# Editing a minibinder against glycine cleavage system protein H

The target is glycine cleavage system protein H from Oceanobacillus halophilus.

Target sequence: MKLDWRGCMVRDNWKVTGDGLWIAKTMKGCRIGFTPKVVAKMGNIRFMELLTIGEIEEGEPLLIVETLKAVHEISVPISGEIVSINKKVFESPELLTDQAWIIQMTNVKDMEYQKLPDYKQVEWQIG

Starting binder: EEDENMTKEEIKDFQARQTKKALKSGLLSDAFIELRLKNFFRKFGVSKKEQKKIMSAKSIKEAMKIFLRKYKNSSKLKDPEKIFMVYLDVLKQ

Here is the predicted structure of the unmutated complex.
């Protein structure tokens, strides 16, 4: 994990989606989480239900999220294979931040990943 | 942070346990349950005609019988009738 001078996670080469997910490339594939904008917009998350494990195509339902404000269906942003979850985030979703990964994927479609905007281009949209 | 060493089957079991706890505690809104059932029907390709039959059944056993007659061989969920029965029961009463 690479940290800057403040101790915050460095997000070089991360991607972002139009639905407000970030994607970080890893040695094993990629990790996916919520951007600061989405975390702020959703507010207090009460529950998250994972809808699929294993192979999934871009646009298929990934999560249903219960917040104090609303219910959200989150679609997977990239085709691949979901192989891991961040168990503690699912156990205590009220503690979720934009720094926490939610799922880990492997065998992701590189062409779909490369088409996504870089994280730095959209990080100012918080607020 | 740390790598999770759960298999895909262990992840499914974990999610099922978390969902059951949330339902038992009354955590989930009607809107959540309705969206989850809609997602379930979509995943199994249940037509709107069949959805009406399932939702109009007098009992959960009858509803599950209608569903299983046509869709029991789907490879999409390991134990769909358990999750389906829980969500349907909440919506009917």
């Amino acid at each position: 994990m690479k940290l800057d001078w403040r101790g915050c996670m460095v997000r070089d080469n991360w991607k972002v989606t139009g639905d407000g997910l970030w994607i970080a490339k890893t040695m094993k594939g990629c990790r996916i989480g919520f951007t600061p904008k989405v975390v702020a917009k959703m507010g207090n998350i009460r529950f998250m239900e994972l809808l699929t494990i294993g192979e999934i195509e871009e646009g298929e339902p990934l999560l249903i999220v219960e917040t104090l404000k609303a219910v959200h269906e989150i679609s997977v942003p990239i085709s691949g294979e979901i192989v891991s979850i961040n168990k503690k985030v699912f156990e205590s979703p009220e503690l979720l931040t934009d720094q926490a990964w939610i799922i880990q994927m492997t065998n992701v479609k590189d062409m779909e990943y490369q088409k996504l905007p870089d994280y730095k281009q959209v990080e100012w949209q918080i607020g | 942070e740390e790598d999770e060493n759960m298999t895909k089957e262990e992840i499914k079991d974990f999610q099922a346990r978390q969902t059951k706890k949330a339902l038992k505690s009354g955590l989930l809104s009607d809107a959540f349950i309705e969206l989850r059932l809609k997602n379930f029907f979509r995943k199994f390709g249940v037509s709107k005609k069949e959805q009406k039959k399932i939702m109009s059944a007098k009992s959960i056993k009858e509803a599950m019988k209608i569903f299983l007659r046509k869709y029991k061989n789907s490879s999409k969920l390991k134990d769909p009738e358990k999750i389906f029965m829980v969500y349907l029961d909440v919506l009917k009463q």

The structures and binding effects described here may be plausible, but all are computed predictions, not measurements.

## 1. What happens to binding with K to E at binder position 43?

Predicted binding stays put. K43, in the binder's second helix, only grazes the target's L51, and glutamate finds no lasting partner. With so little contact at stake, the charge reversal seems harmless. The starting design remains the current lead.

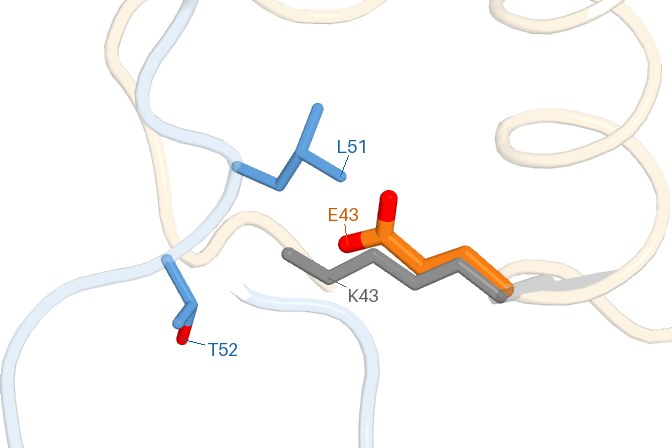
K to E at binder position 43 near the target's L51 and T52, with the old side chain gray, the new one orange and target residues blue. In every panel, a dashed line is a polar contact in that particular model; the description keeps to bonds found in a majority of the models.

## 2. Does Q to M at position 18 retain, exceed or fall short of the current lead's binding?

It is predicted to retain it. Q18, in the binder's first helix, rests against the target's F47. Methionine, similarly long and flexible, keeps that contact and also reaches the target's E91. With no clear gain, the edit is not kept.

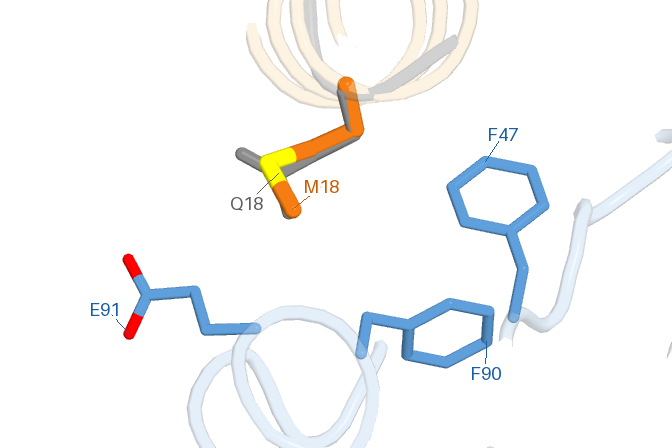
Q to M at position 18, with the target's F47, F90 and E91.

## 3. What are T to P at position 19, F to L at 32 and R to Y at 42 likely to do?

They are predicted to diminish binding sharply, and the binder has no reliable placement on the target. Originally, T19 touches the target's E49, F32 lies against its F47, I64, V65, E66 and V71, and R42 forms a salt bridge with its E73. Proline can disrupt a helix, leucine is smaller than phenylalanine, and tyrosine lacks arginine's charge, so any of these edits could contribute.

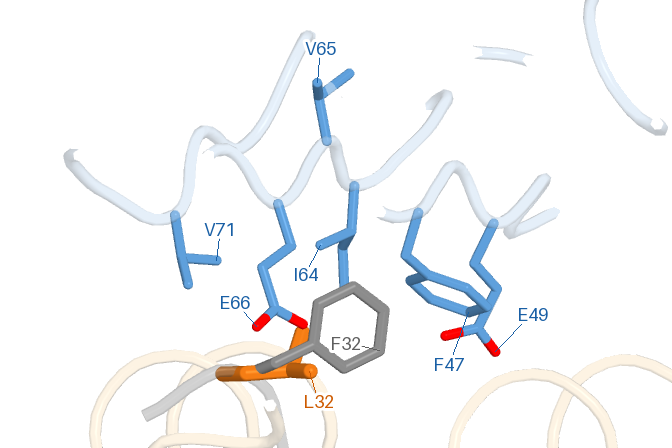
F to L at position 32, with the target's F47, E49, I64, V65, E66 and V71.

## 4. With Q to F at position 15, what happens to binding?

Modelled binding holds steady. Q15, in the first helix, touches the target's E49 and L50 and hydrogen bonds to the L50 backbone. Phenylalanine gives up that bond but extends to the target's I85 and F90. Added hydrophobic contact may offset the loss, and the current lead stands.

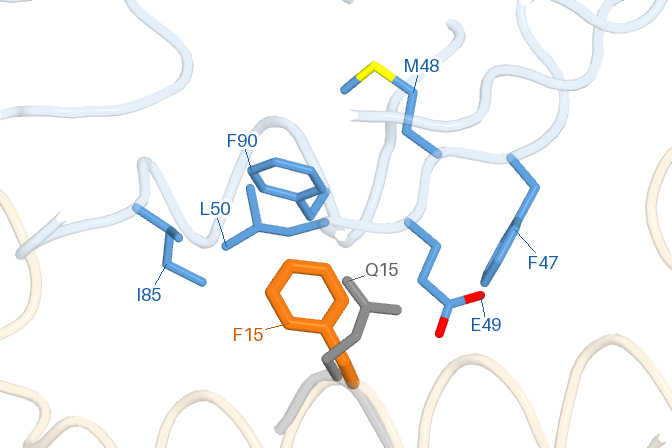
Q to F at position 15, with the target's F47, M48, E49, L50, I85 and F90.

## 5. How do K to P at position 8, F to Q at 32 and R to S at 42 compare with the current lead?

They fall far short in the prediction, which settles on no trustworthy binding arrangement. K8 normally lies along the target's I53 and G54 and pairs with its E81. The edits remove that charge, put a polar amide among the hydrophobic neighbors of position 32, and take away R42's pairing with the target's E73. Their effects cannot be separated.

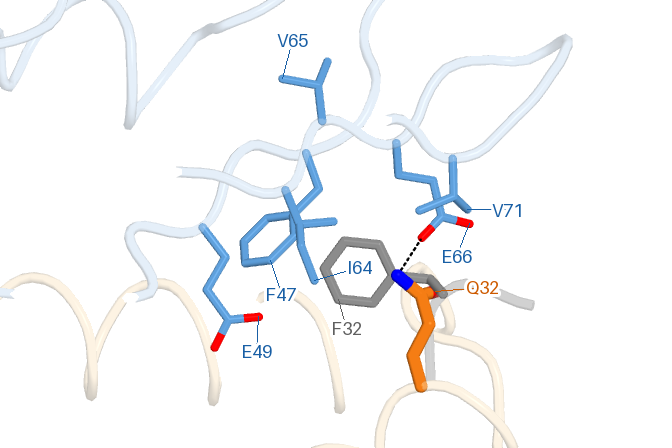
F to Q at position 32, with the target's F47, E49, I64, V65, E66 and V71.

## 6. What is F to N at position 32 likely to do on its own?

Expect much weaker binding. Asparagine, at this site in the second helix, hydrogen bonds to the target's E66 and still touches its V71, but no longer reaches its F47, I64 or V65. The binder's S29 also loses a backbone hydrogen bond to the target's E66. A small polar side chain apparently cannot replace the ring's broad hydrophobic contact.

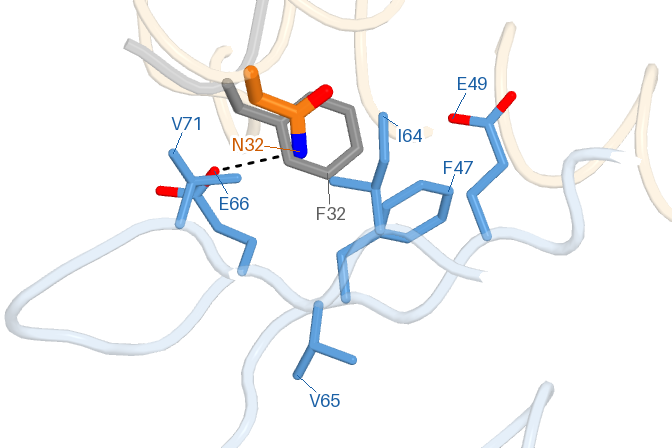
F to N at position 32, with the target's F47, E49, I64, V65, E66 and V71.

## 7. What happens to binding after D to E at position 3?

Predicted binding hardly moves. D3, in the binder's opening loop, forms a salt bridge with the target's R31, while the longer glutamate rests against the target's K87 instead. That salt bridge appears dispensable, and the current lead is unchanged.

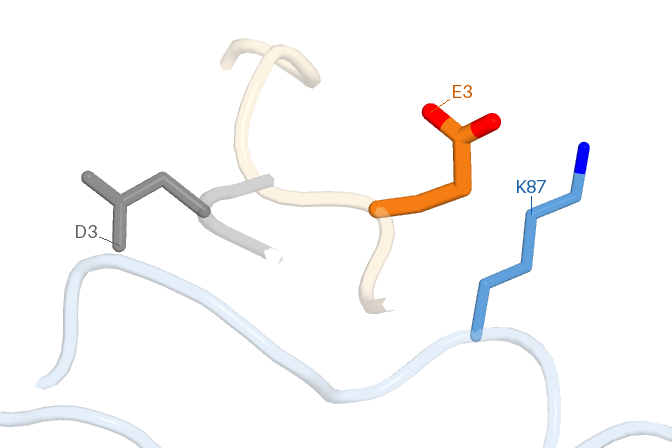
D to E at position 3, with the target's K87 and the old binder overlaid on the new pose.

## 8. Do K to I at position 8, Q to M at 15 and L to Q at 27 retain, exceed or fall short of the current lead's binding?

They retain it, by prediction. I8 keeps contact with the target's I53 but loses the salt bridge to its E81. M15 trades the hydrogen bond to the target's L50 for contact with its F90. Q27, in a binder loop, replaces leucine's contacts with the target's R46 and F47 with hydrogen bonds to R46. Gains and losses may cancel, and none of the edits is kept.

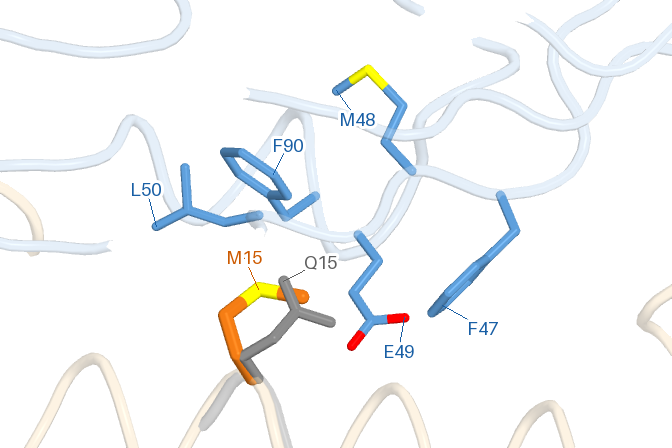
Q to M at position 15, with the target's F47, M48, E49, L50 and F90.

## 9. What is Q to V at position 18 likely to do?

It is expected to diminish binding. Valine still touches the target's F47, though the binder's L27 loses contact with the target's R46. The contacts offer little explanation. Valine is short and branches next to the backbone, which may suit this helix less than glutamine or methionine does.

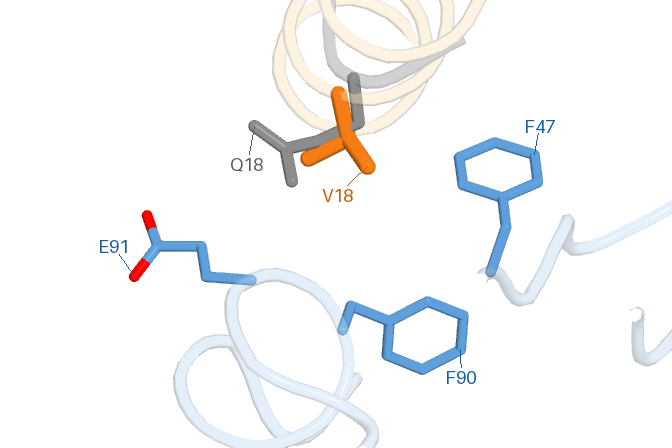
Q to V at position 18, with the target's F47, F90 and E91.

## 10. What happens to binding with L to R at position 28, F to M at 32 and R to V at 42?

Predicted binding drops steeply, leaving no dependable model of the complex. L28, in the loop before the second helix, joins F32 against the target's F47. The edits put a charge beside that hydrophobic contact, remove the ring and give up the salt bridge to the target's E73. This trial cannot say which matters most.

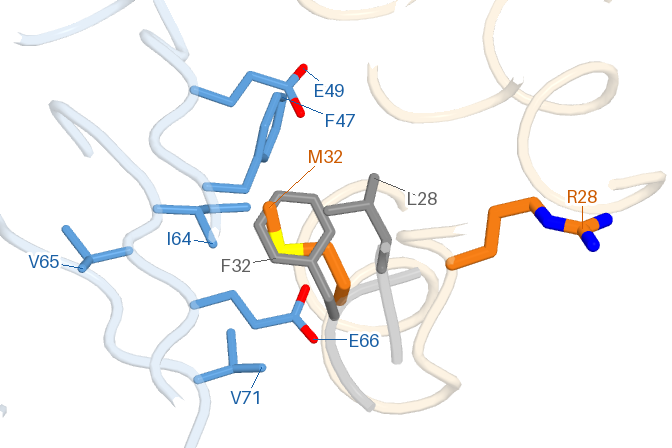
F to M at position 32 and L to R at 28, with the target's F47, E49, I64, V65, E66 and V71.

## 11. How does L to S at position 27 compare with the current lead?

It matches it in predicted binding. Leucine's contacts with the target's R46 and F47 give way to a hydrogen bond from the binder's backbone to R46. This loop position seems not to need a large hydrophobic side chain, but serine offers no advantage and is not kept.

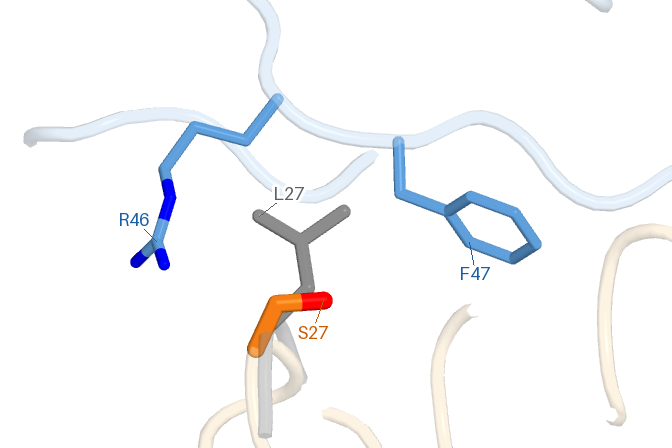
L to S at position 27, with the target's R46 and F47.

## 12. What is F to M at position 32 likely to do by itself?

It is predicted to weaken binding greatly, with no convincing placement on the target. This edit alone is therefore enough to produce the kind of loss seen in trial 10. Methionine is hydrophobic, so the surface around the target's F47, I64 and V71 probably also needs the shape of a flat, rigid ring.

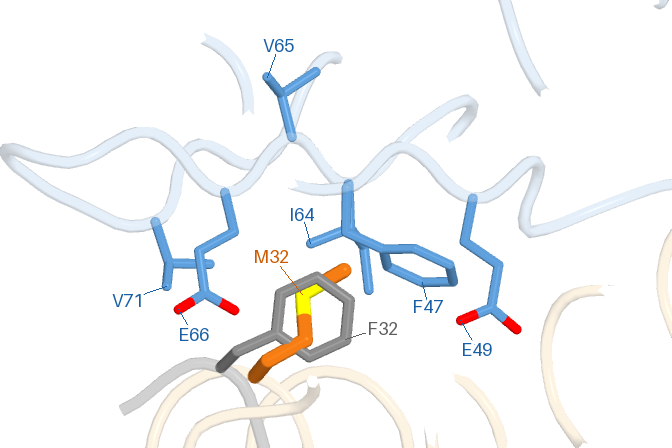
F to M at position 32, with the target's F47, E49, I64, V65, E66 and V71.

## 13. With L to K at position 35, what happens to binding?

Predicted binding increases, and this design becomes the current lead. L35, a helical turn from F32, touches the target's I64, whereas lysine lies against its V71. Lysine's carbon chain can cover hydrophobic surface, and its charge may suit the target's nearby E73, although no salt bridge appears.

Elsewhere, the binder's opening residues gain backbone hydrogen bonds with the target's V83 and S84, while K8 loses its salt bridge to the target's E81. The benefit may therefore not be purely local.

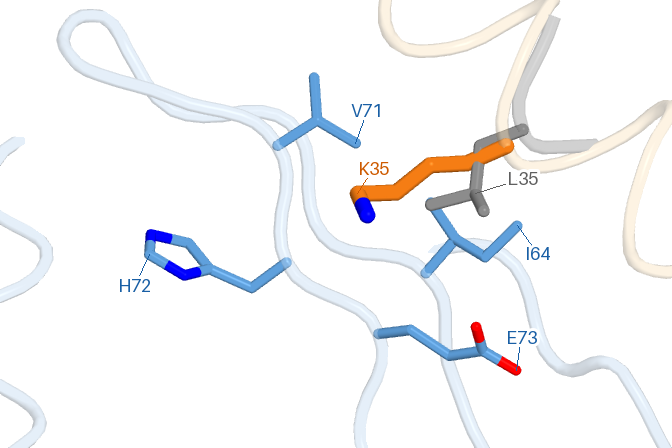
L to K at position 35, with the target's I64, V71, H72 and E73.

## 14. Does Q to L at position 18 retain, exceed or fall short of the current lead's binding?

It falls far short in the prediction. Leucine keeps glutamine's contacts with the target's F47 and E91 and adds its F90. However, the binder's Y87 loses a hydrogen bond to the target's E49, and the binder's R36 leaves the target's L51. As with valine, a branched hydrophobic side chain may fit poorly here, despite touching more of the target.

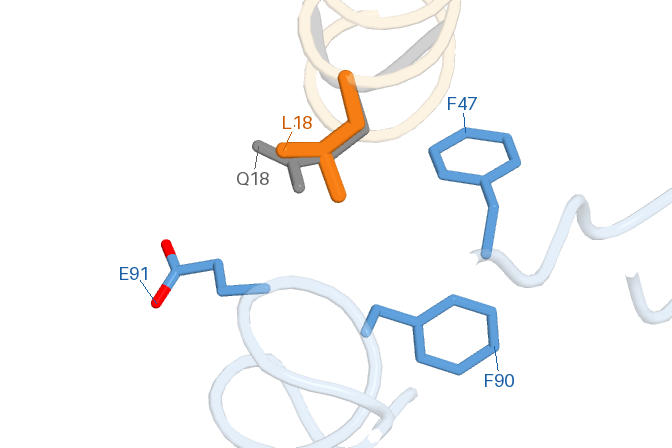
Q to L at position 18, with the target's F47, F90 and E91.

## 15. What are K to R at position 8, K to F at 12 and F to R at 32 likely to do?

Expect a large loss of binding. R8 forms a salt bridge with the target's E81, and F12 touches its I53 as lysine did. R32 pairs with the target's E66 but abandons its F47, E49 and I64, and the binder's S29 loses its hydrogen bonds to that same E66. Earlier trials make the missing ring the main suspect, though it is not isolated here.

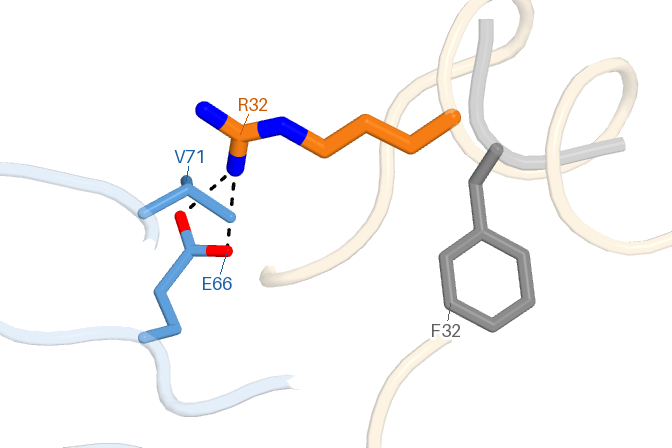
F to R at position 32, with the target's E66 and V71 and the old binder overlaid on the new pose.

## 16. What happens to binding after Q to S at position 15, Q to R at 18 and N to D at 39?

Modelled binding decreases sharply. S15 loses the hydrogen bond to the target's L50 and scarcely reaches the surface. R18 gains hydrogen bonds to the backbone of the target's M48 and F90. D39, in the second helix, still touches the target's L51 but brings a negative charge near its E73. Lost contact and repulsion may both contribute.

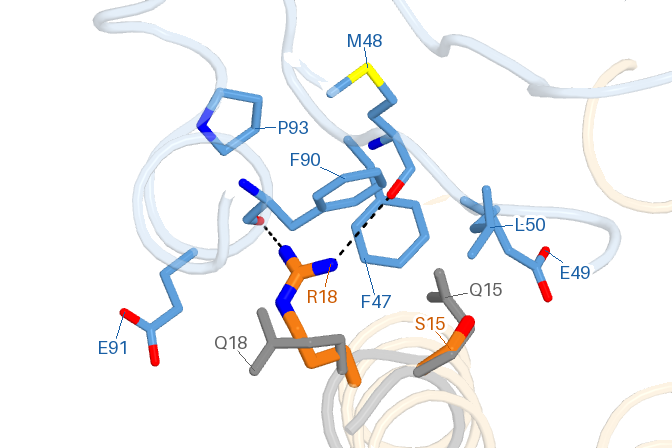
Q to R at position 18 and Q to S at 15, with the target's F47, M48, E49, L50, F90, E91 and P93.

## 17. How do E to A at position 1, I to A at 11 and F to L at 32 compare with the current lead?

Their predicted binding falls well below it. A1 loses a salt bridge to the target's R31, and A11, in the first helix, keeps the target's I85 but loses its I53. L32 holds the target's I64 and V71 but misses its F47, E49 and E66. Shrinking the hydrophobic side chains on both helices is a plausible cause, though no single edit can be blamed.

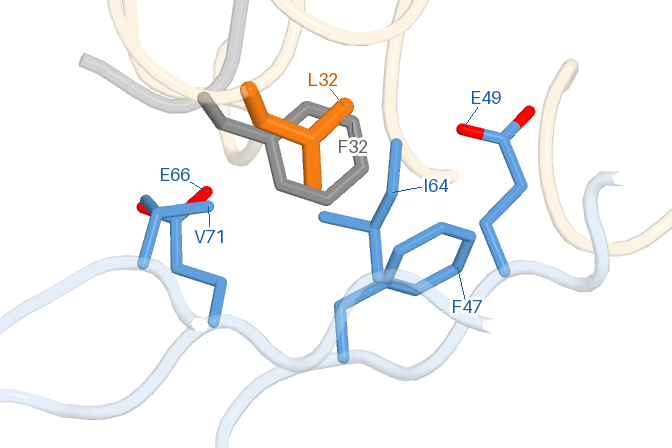
F to L at position 32, with the target's F47, E49, I64, E66 and V71.

## 18. What are E to N at position 1, K to R at 12 and N to D at 39 likely to do?

They are predicted to enhance binding, and all carry forward into the current lead. N1 gives up the salt bridge to the target's R31, while R12 and D39 keep their predecessors' contacts with the target's I53 and L51. Elsewhere, K8 regains its salt bridge to the target's E81, and the binder's I83 meets the target's E49.

These contacts do not clearly explain the gain, and no edit earns individual credit. Still, D39 is evidently tolerable here, which shifts suspicion in trial 16 toward positions 15 and 18.

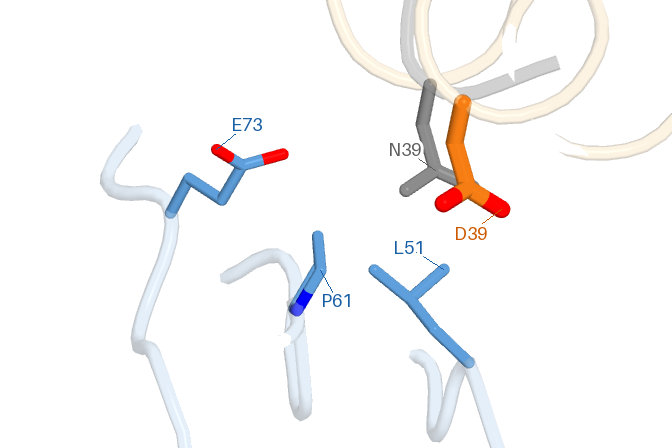
N to D at position 39, with the target's L51, P61 and E73.

## 19. What happens to binding with F to Y at position 32?

Predicted binding decreases, so the edit is not kept. Tyrosine preserves contact with the target's F47, I64, E66 and V71 and adds a hydrogen bond to its E49. However, the binder's A31 and K35 lose the target's V71, and D39 sits near the like charge of the target's E73. The ring probably limits the damage, while making room for the hydroxyl may displace neighboring contacts.

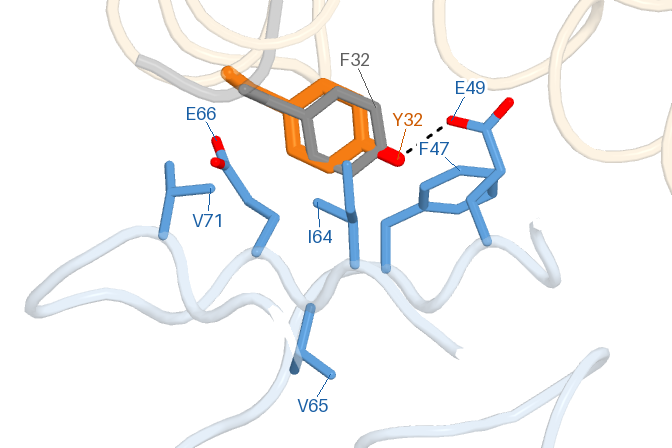
F to Y at position 32, with the target's F47, E49, I64, V65, E66 and V71.

## What this target wants from a binder

The best design comes from trial 18 and carries E to N at position 1, K to R at 12, L to K at 35 and N to D at 39. It is predicted to bind far better than the starting design, with a confidently modelled interface.

Final binder: NEDENMTKEEIRDFQARQTKKALKSGLLSDAFIEKRLKDFFRKFGVSKKEQKKIMSAKSIKEAMKIFLRKYKNSSKLKDPEKIFMVYLDVLKQ

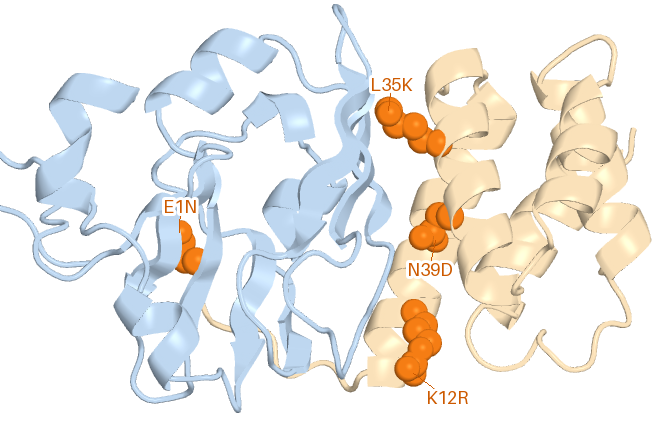
The final complex, with the target pale blue, the binder pale orange and side chains that differ from the start as orange spheres.

Above all, the predictions favor phenylalanine at binder position 32, against the target's F47, I64 and V71. Asparagine, methionine and even tyrosine each do worse as single edits. They also favor lysine over leucine at 35, lying across the target's I64 and V71. R12 and D39 are supported only as a group with N1.

At position 18, the predictions favor a long, unbranched, neutral side chain, glutamine or methionine, over valine or leucine. Position 15 accepts glutamine or a sizable hydrophobic residue, and position 27 tolerates polar ones.

In the final model, the binder's I11 and F14 cover the target's hydrophobic I53, I85 and F90, while A22 and L28 flank its F47. The target's acidic residues find polar partners: E49 with the binder's R36 and Y87, E66 with S29, and E81 with K8. Most of these binder positions were never edited alone, so their importance is inferred.

What the predictions discourage most is trading a well-fitted hydrophobic contact for an extra hydrogen bond or salt bridge.